The target is UPF0102 protein mma_0204 from Janthinobacterium sp.

Target sequence: MRLPAFLRPRTAKQLAGQAGEDQALIYLQQQGLQLLERNFRCKGGEIDLLMQDGKALVFVEVRMRSEKKFGGAAASIGTAKQKRLIIAAQIYLQRYSMPPPCRFDVIAFDDKEMTWLKNAIEA

Starting nanobody (VHH), numbered sequentially: QLQLVESGGGLVQAGGSMRLSCAASGSFNILNMGWHRQAPGKQRELVAAIVIGLPFYDDSVKGRFTISRDNTKNTVYLQMNSLKVEDTAVYYCARGPAFGSGGVDYWGQGTQVTVSS

Predicted complex (target, then binder):
Amino acid sequence: MRLPAFLRPRTAKQLAGQAGEDQALIYLQQQGLQLLERNFRCKGGEIDLLMQDGKALVFVEVRMRSEKKFGGAAASIGTAKQKRLIIAAQIYLQRYSMPPPCRFDVIAFDDKEMTWLKNAIEA
Amino acid sequence: QLQLVESGGGLVQAGGSMRLSCAASGSFNILNMGWHRQAPGKQRELVAAIVIGLPFYDDSVKGRFTISRDNTKNTVYLQMNSLKVEDTAVYYCARGPAFGSGGVDYWGQGTQVTVSS
């Protein structure tokens, strides 16, 4: 008999993806950033982590090694994901008449290390 | 080192139009640019900005001013229509260290706009 979906353990891929995002969040909080929201989604866009660094809004993209394995397709996929991040940030900013300072940061995981790239996406 | 050079100011009659330009030089590509103005006896105020490709305007200029950018020329423009005497000011191009209306780390020298009645 098969357990209901909500009782089954997550797949290894799902756990790896969430573990990476959780690790990125913990690291950024240790660096003094405050979490505003996780997994903001809107039409055409999404933000993995929305953080506050003092007065600045920080839109964080978390990249995993598997997202880098597509060669030329990975470059195209990266551009599409970057576009979705920018769209989500634009929609989020519409709640302000004049927005606070903001930036795009990337947390990238290689097999051996995590790298925090501040202000890595210029839109 | 970044330099911001404004041009296009001058004398114009009320109801007229004028376009300001801000050429950015230096080694960095900037997508967060703004126009501030300072009228005689008043504090400098932000009037328009581009933040992550979105234009933002002070209420006093909405519908009359349009900010735009030409990435190939590394230049930001302010199209000013339906000008009023109250728009008389020195206009400054500005760049901040992050997206948004936060602090300015580079100012241009300014260009005078005078609107006569």

All structures and binding outcomes here were predicted by computer, not measured.

The first step was F to R at binder position 99, in CDR3. The phenylalanine lay against target C102 and F104 and shared a backbone hydrogen bond with C102. In this binder, the mutation left predicted binding about the same, so the start remained the parent. The arginine only grazed target D53 and R103, but the binder shifted, bringing its L31 onto target F104 and its N32 onto C102, which may have offset the loss.

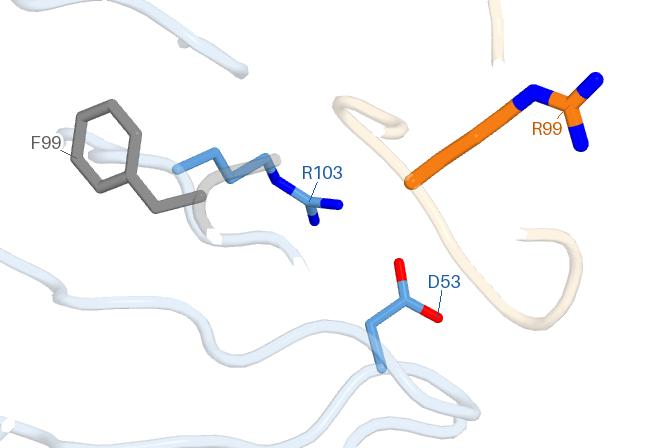
F to R at position 99 near target D53 and R103, with the old side chain gray, the new one orange and target residues blue. These views use one predicted model apiece and draw its polar contacts as dashes; the description keeps to bonds found in a majority of the models.

Next came L to H at position 54, where the CDR2 leucine rested on target Q90. For this binder, the change severely hindered predicted binding. No reliable pose emerged, though a polar ring may be a poor substitute for leucine's aliphatic surface.

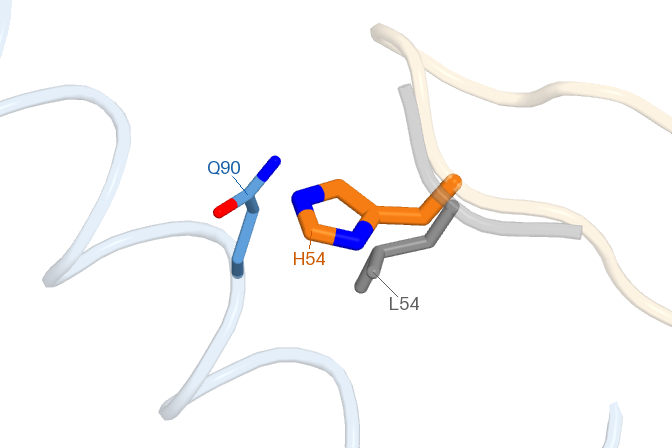
L to H at position 54, with target Q90.

I to S at position 52 replaced a side chain nestled against target L93, C102 and F104, on a residue that also made a backbone hydrogen bond to Q90. For this variant, the computed strength of binding shrank sharply. The binder could not be placed with confidence, probably because serine is too small and polar to cover that hydrophobic patch.

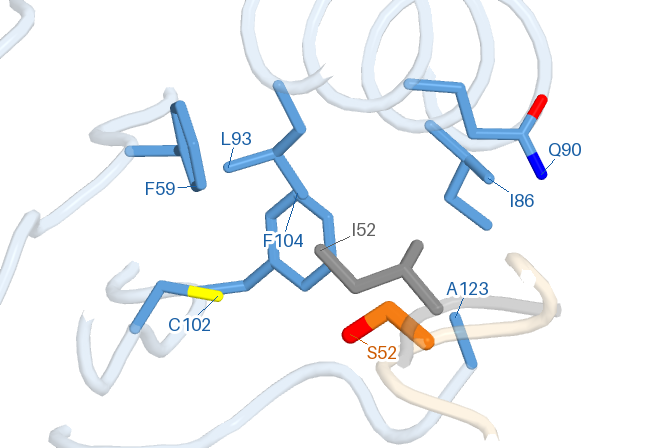
I to S at position 52, with target F59, I86, Q90, L93, C102, F104 and A123.

G to A at position 53 added a methyl group where the binder only brushed target Q90. Against the target, this made for a much worse predicted binder. There was no trustworthy pose to inspect, but the CDR2 turn may need glycine's small size or unusual backbone angles.

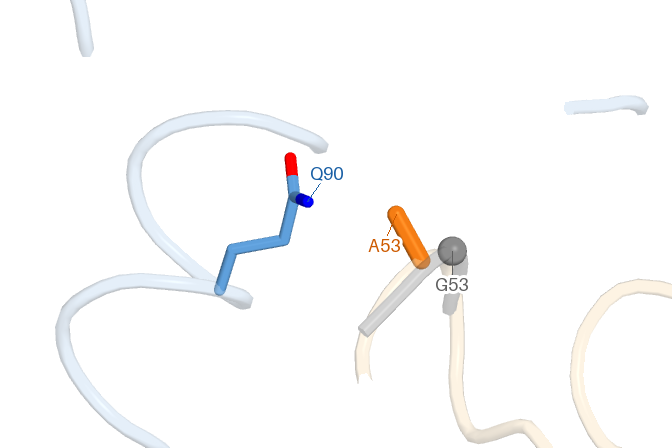
G to A at position 53, with target Q90.

The next step paired F to N at position 56 with A to Y at position 98. Binder F56 sat against target M98 and P99, while A98 lightly touched target P101 and C102. The modelled interface afterward was plausibly far less stable, with no dependable pose. Lost hydrophobic contact or added bulk could each be responsible.

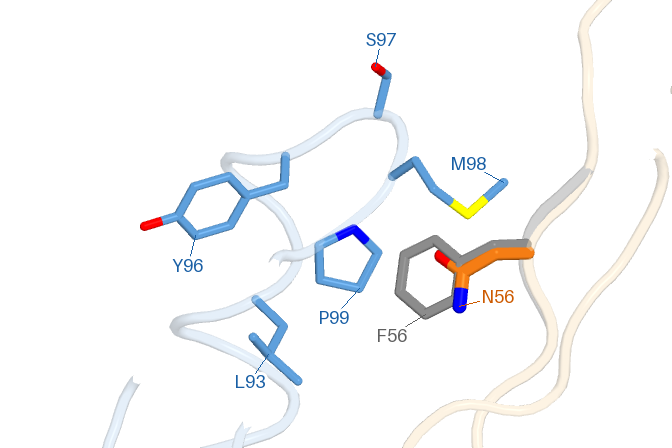
F to N at position 56, with target L93, Y96, S97, M98 and P99.

Y to P at position 57 changed a CDR2 residue that just skimmed target M98. In this binder, the mutation greatly boosted predicted binding, and the variant became the parent. Proline itself only grazed target S97 and M98, but binder A49 now packed against M98. The benefit may be indirect, with proline holding the backbone in a shape that suits its neighbours.

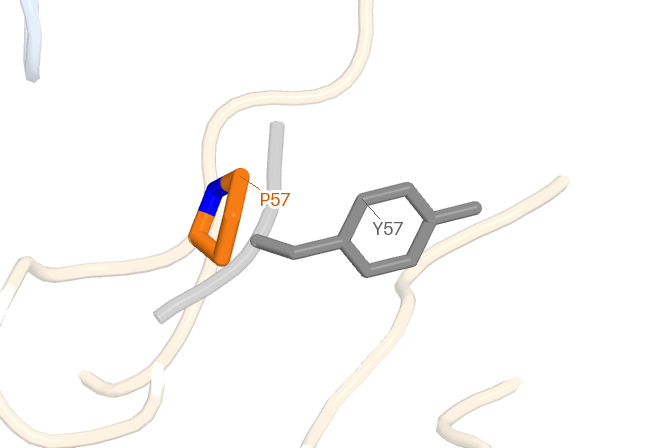
Y to P at binder position 57.

On that parent, D to F at position 58 replaced another residue in marginal contact with target M98. For this binder, the swap badly hindered expected binding and left no credible pose. So light a contact does not explain the loss, though the aspartate may support the local fold.

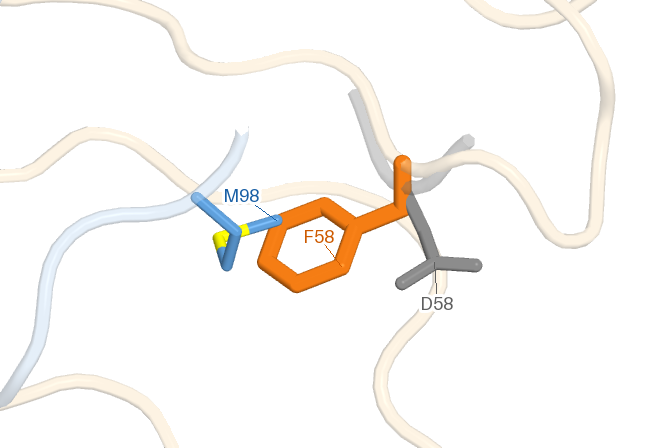
D to F at position 58, with target M98.

F to L at position 56 removed a ring that by now lay against target L93, M98 and P99. For this variant, predicted binding strength fell steeply, and its placement was uncertain. Hydrophobicity alone was apparently not enough without the broad, flat ring.

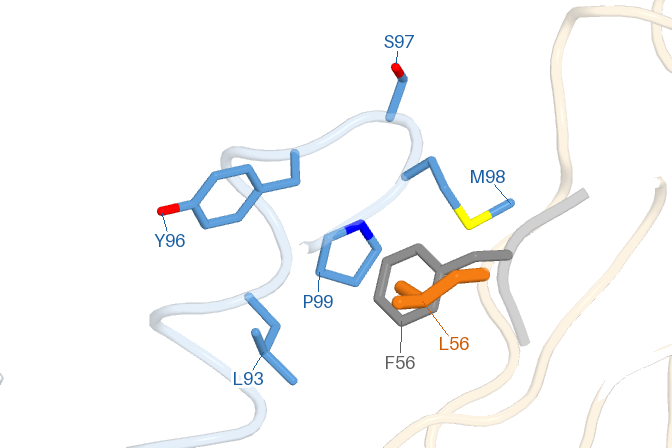
F to L at position 56, with target L93, Y96, S97, M98 and P99.

I to M at position 52 returned to the residue covering target L93, C102 and F104. Against the target, it made for a worse binder in the prediction. Methionine kept L93, F104 and the backbone hydrogen bond to Q90, and reached target F59, but lost C102. A flexible, unbranched chain probably fills this patch less snugly than isoleucine.

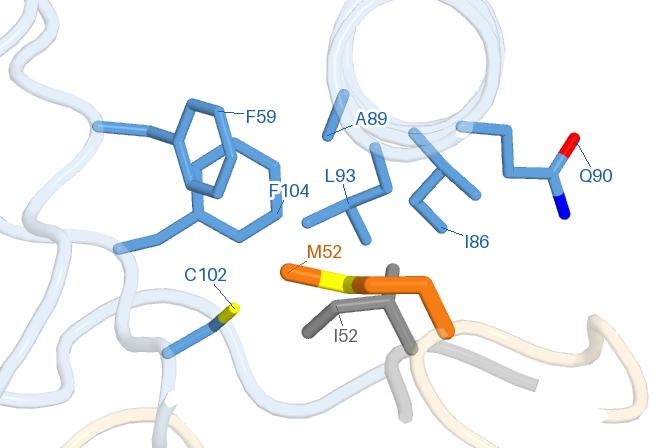
I to M at position 52, with target F59, I86, A89, Q90, L93, C102 and F104.

F to I at position 56 put a branched side chain in place of the ring on target L93, M98 and P99. The computed interface was plausibly much less stable, and no convincing pose was found. As with leucine, a smaller aliphatic group seemed unable to stand in for phenylalanine.

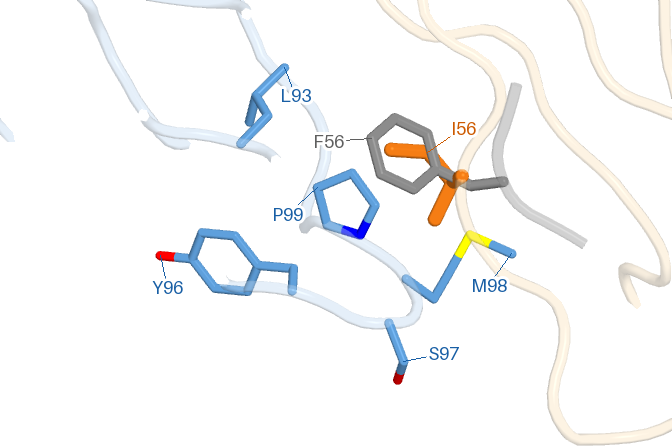
F to I at position 56, with target L93, Y96, S97, M98 and P99.

P to Y at position 57 was then combined with A to F at position 98. The proline had grazed target S97 and M98, and the alanine target P101, C102 and N119. In this binder, the pair strongly reduced predicted binding. Both new rings made only glancing contact, and although binder I52 gained packing against target Q90, binder A49 and F56 lost theirs against M98. Undoing the proline is a likely cause, but position 98 was not tested separately.

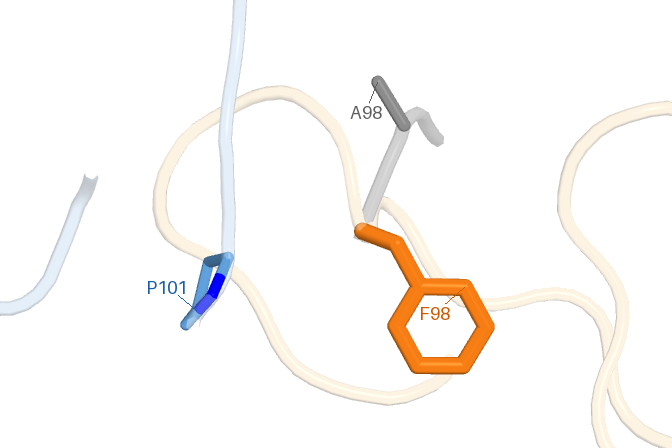
A to F at position 98, with target P101.

F to G at position 99 removed a side chain that, in the P57 parent, only brushed target P101. For this binder, the mutation helped predicted binding and was carried forward. Glycine lay lightly along target P99 to C102, binder A98 gained a backbone-to-backbone hydrogen bond with C102, and binder N32 and I52 reached target A123. Shedding an underused ring may have let the CDR3 backbone settle closer.

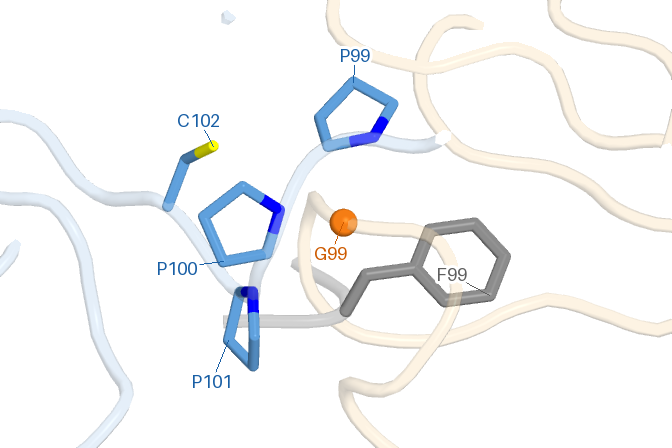
F to G at position 99, with target P99, P100, P101 and C102.

I to S at position 30 altered a CDR1 residue with no lasting target contact. For this variant, the modelled strength of binding shrank. Serine made no steady contact either, but the binder moved. Its L31 gained target R103, F104 and E122, while the A98 hydrogen bond and the N32 and I52 contacts with target A123 disappeared. Position 30 probably acts through loop shape.

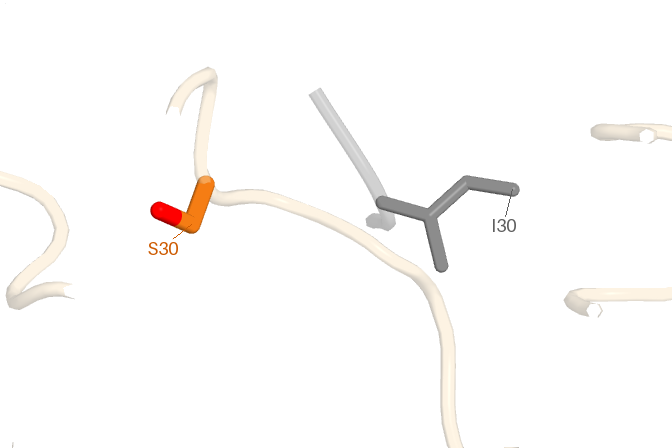
I to S at binder position 30.

G to E at position 100 changed a CDR3 glycine whose backbone hydrogen-bonded to that of target P99. Against the target, this made for a poorer predicted binder. The pose shifted, that bond was lost, and glutamate only skimmed target R103 and K118. Binder V51 gained target L93, while I52 lost target A123. Fleeting contact with positive charges apparently did not repay the lost backbone pairing.

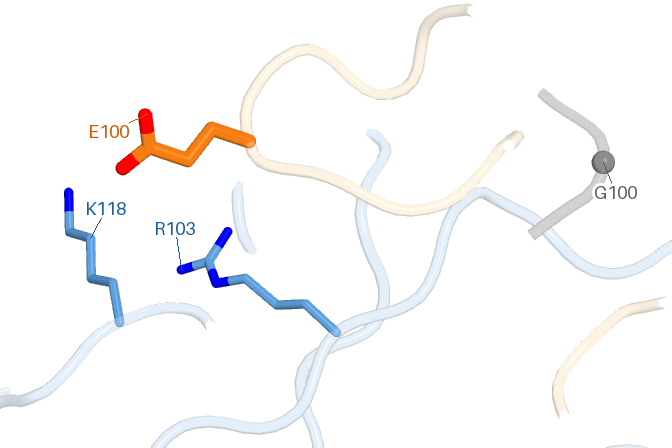
G to E at position 100, with target R103 and K118.

F to G at position 56 took away the whole side chain facing target L93, M98 and P99. The predicted interface was plausibly far less stable, with no reliable pose. This fits the idea that the ring is an anchor.

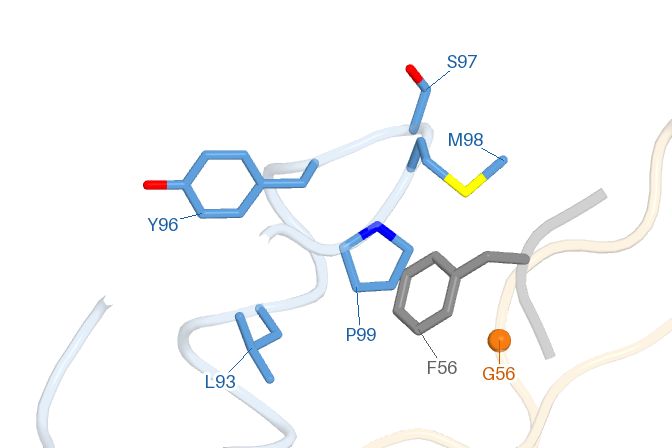
F to G at position 56, with target L93, Y96, S97, M98 and P99.

I to S at position 30 was then paired with P to S at position 97, in CDR3. Neither old residue touched the target consistently. In this binder, the pair boosted predicted binding and gave the new parent. S30 still made no steady contact, and S97 grazed target P101. In the shifted pose, binder L31 gained target F104 and E122, and N32 gained P101. Binder A49 lost target M98, and N32 and I52 lost A123. Since S30 alone had hurt the same parent, S97 appears to have made the difference, perhaps by freeing CDR3, though it was never tried without S30.

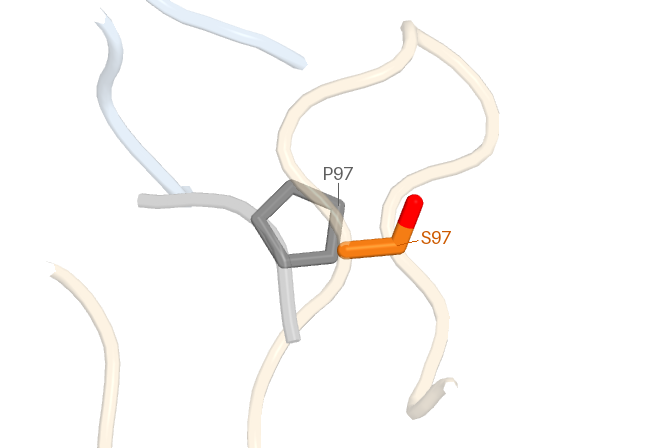
P to S at binder position 97.

That variant was the best overall, with a confidently modelled interface and far better predicted binding than the start. It carried I to S at position 30, Y to P at 57, P to S at 97 and F to G at 99.

Final sequence: QLQLVESGGGLVQAGGSMRLSCAASGSFNSLNMGWHRQAPGKQRELVAAIVIGLPFPDDSVKGRFTISRDNTKNTVYLQMNSLKVEDTAVYYCARGSAGGSGGVDYWGQGTQVTVSS

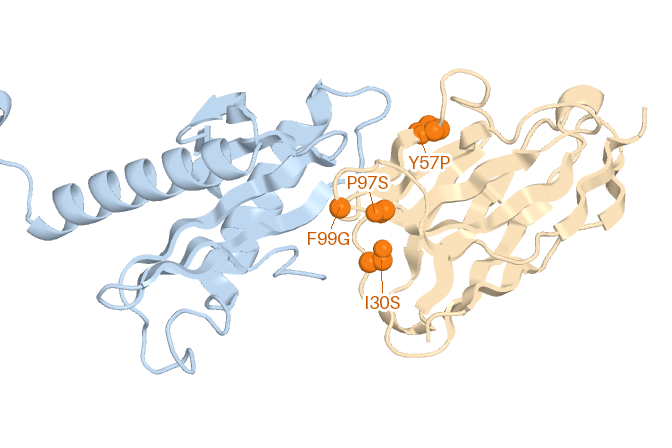
The whole final complex, with the target pale blue, the binder pale orange and side chains that differ from the start as orange spheres.

Against this target, the predictions favored a closely fitted hydrophobic CDR2. That meant isoleucine at position 52 against target F59, L93, C102 and F104, glycine at 53, leucine at 54 against target Q90, and phenylalanine at 56 over target M98 and P99. Proline at 57 helped despite little direct contact. Binder L46 and V51 extended the packing, while N29, L31 and N32 in CDR1 together covered target P101, C102, F104, E122 and A123, although none of these five binder positions was varied.

In CDR3, the predictions favored small residues at positions 97 to 100, with binder A98 and G100 ending in backbone hydrogen bonds to target R103 and K55, respectively. They disfavored the polar replacements tried at 52 and 54, methionine at 52, alanine at 53, loss of the ring at 56, phenylalanine at 58, glutamate at 100, and serine at 30 without serine at 97. Aromatics at 98 remained suspect, having appeared only in double mutants that fared badly.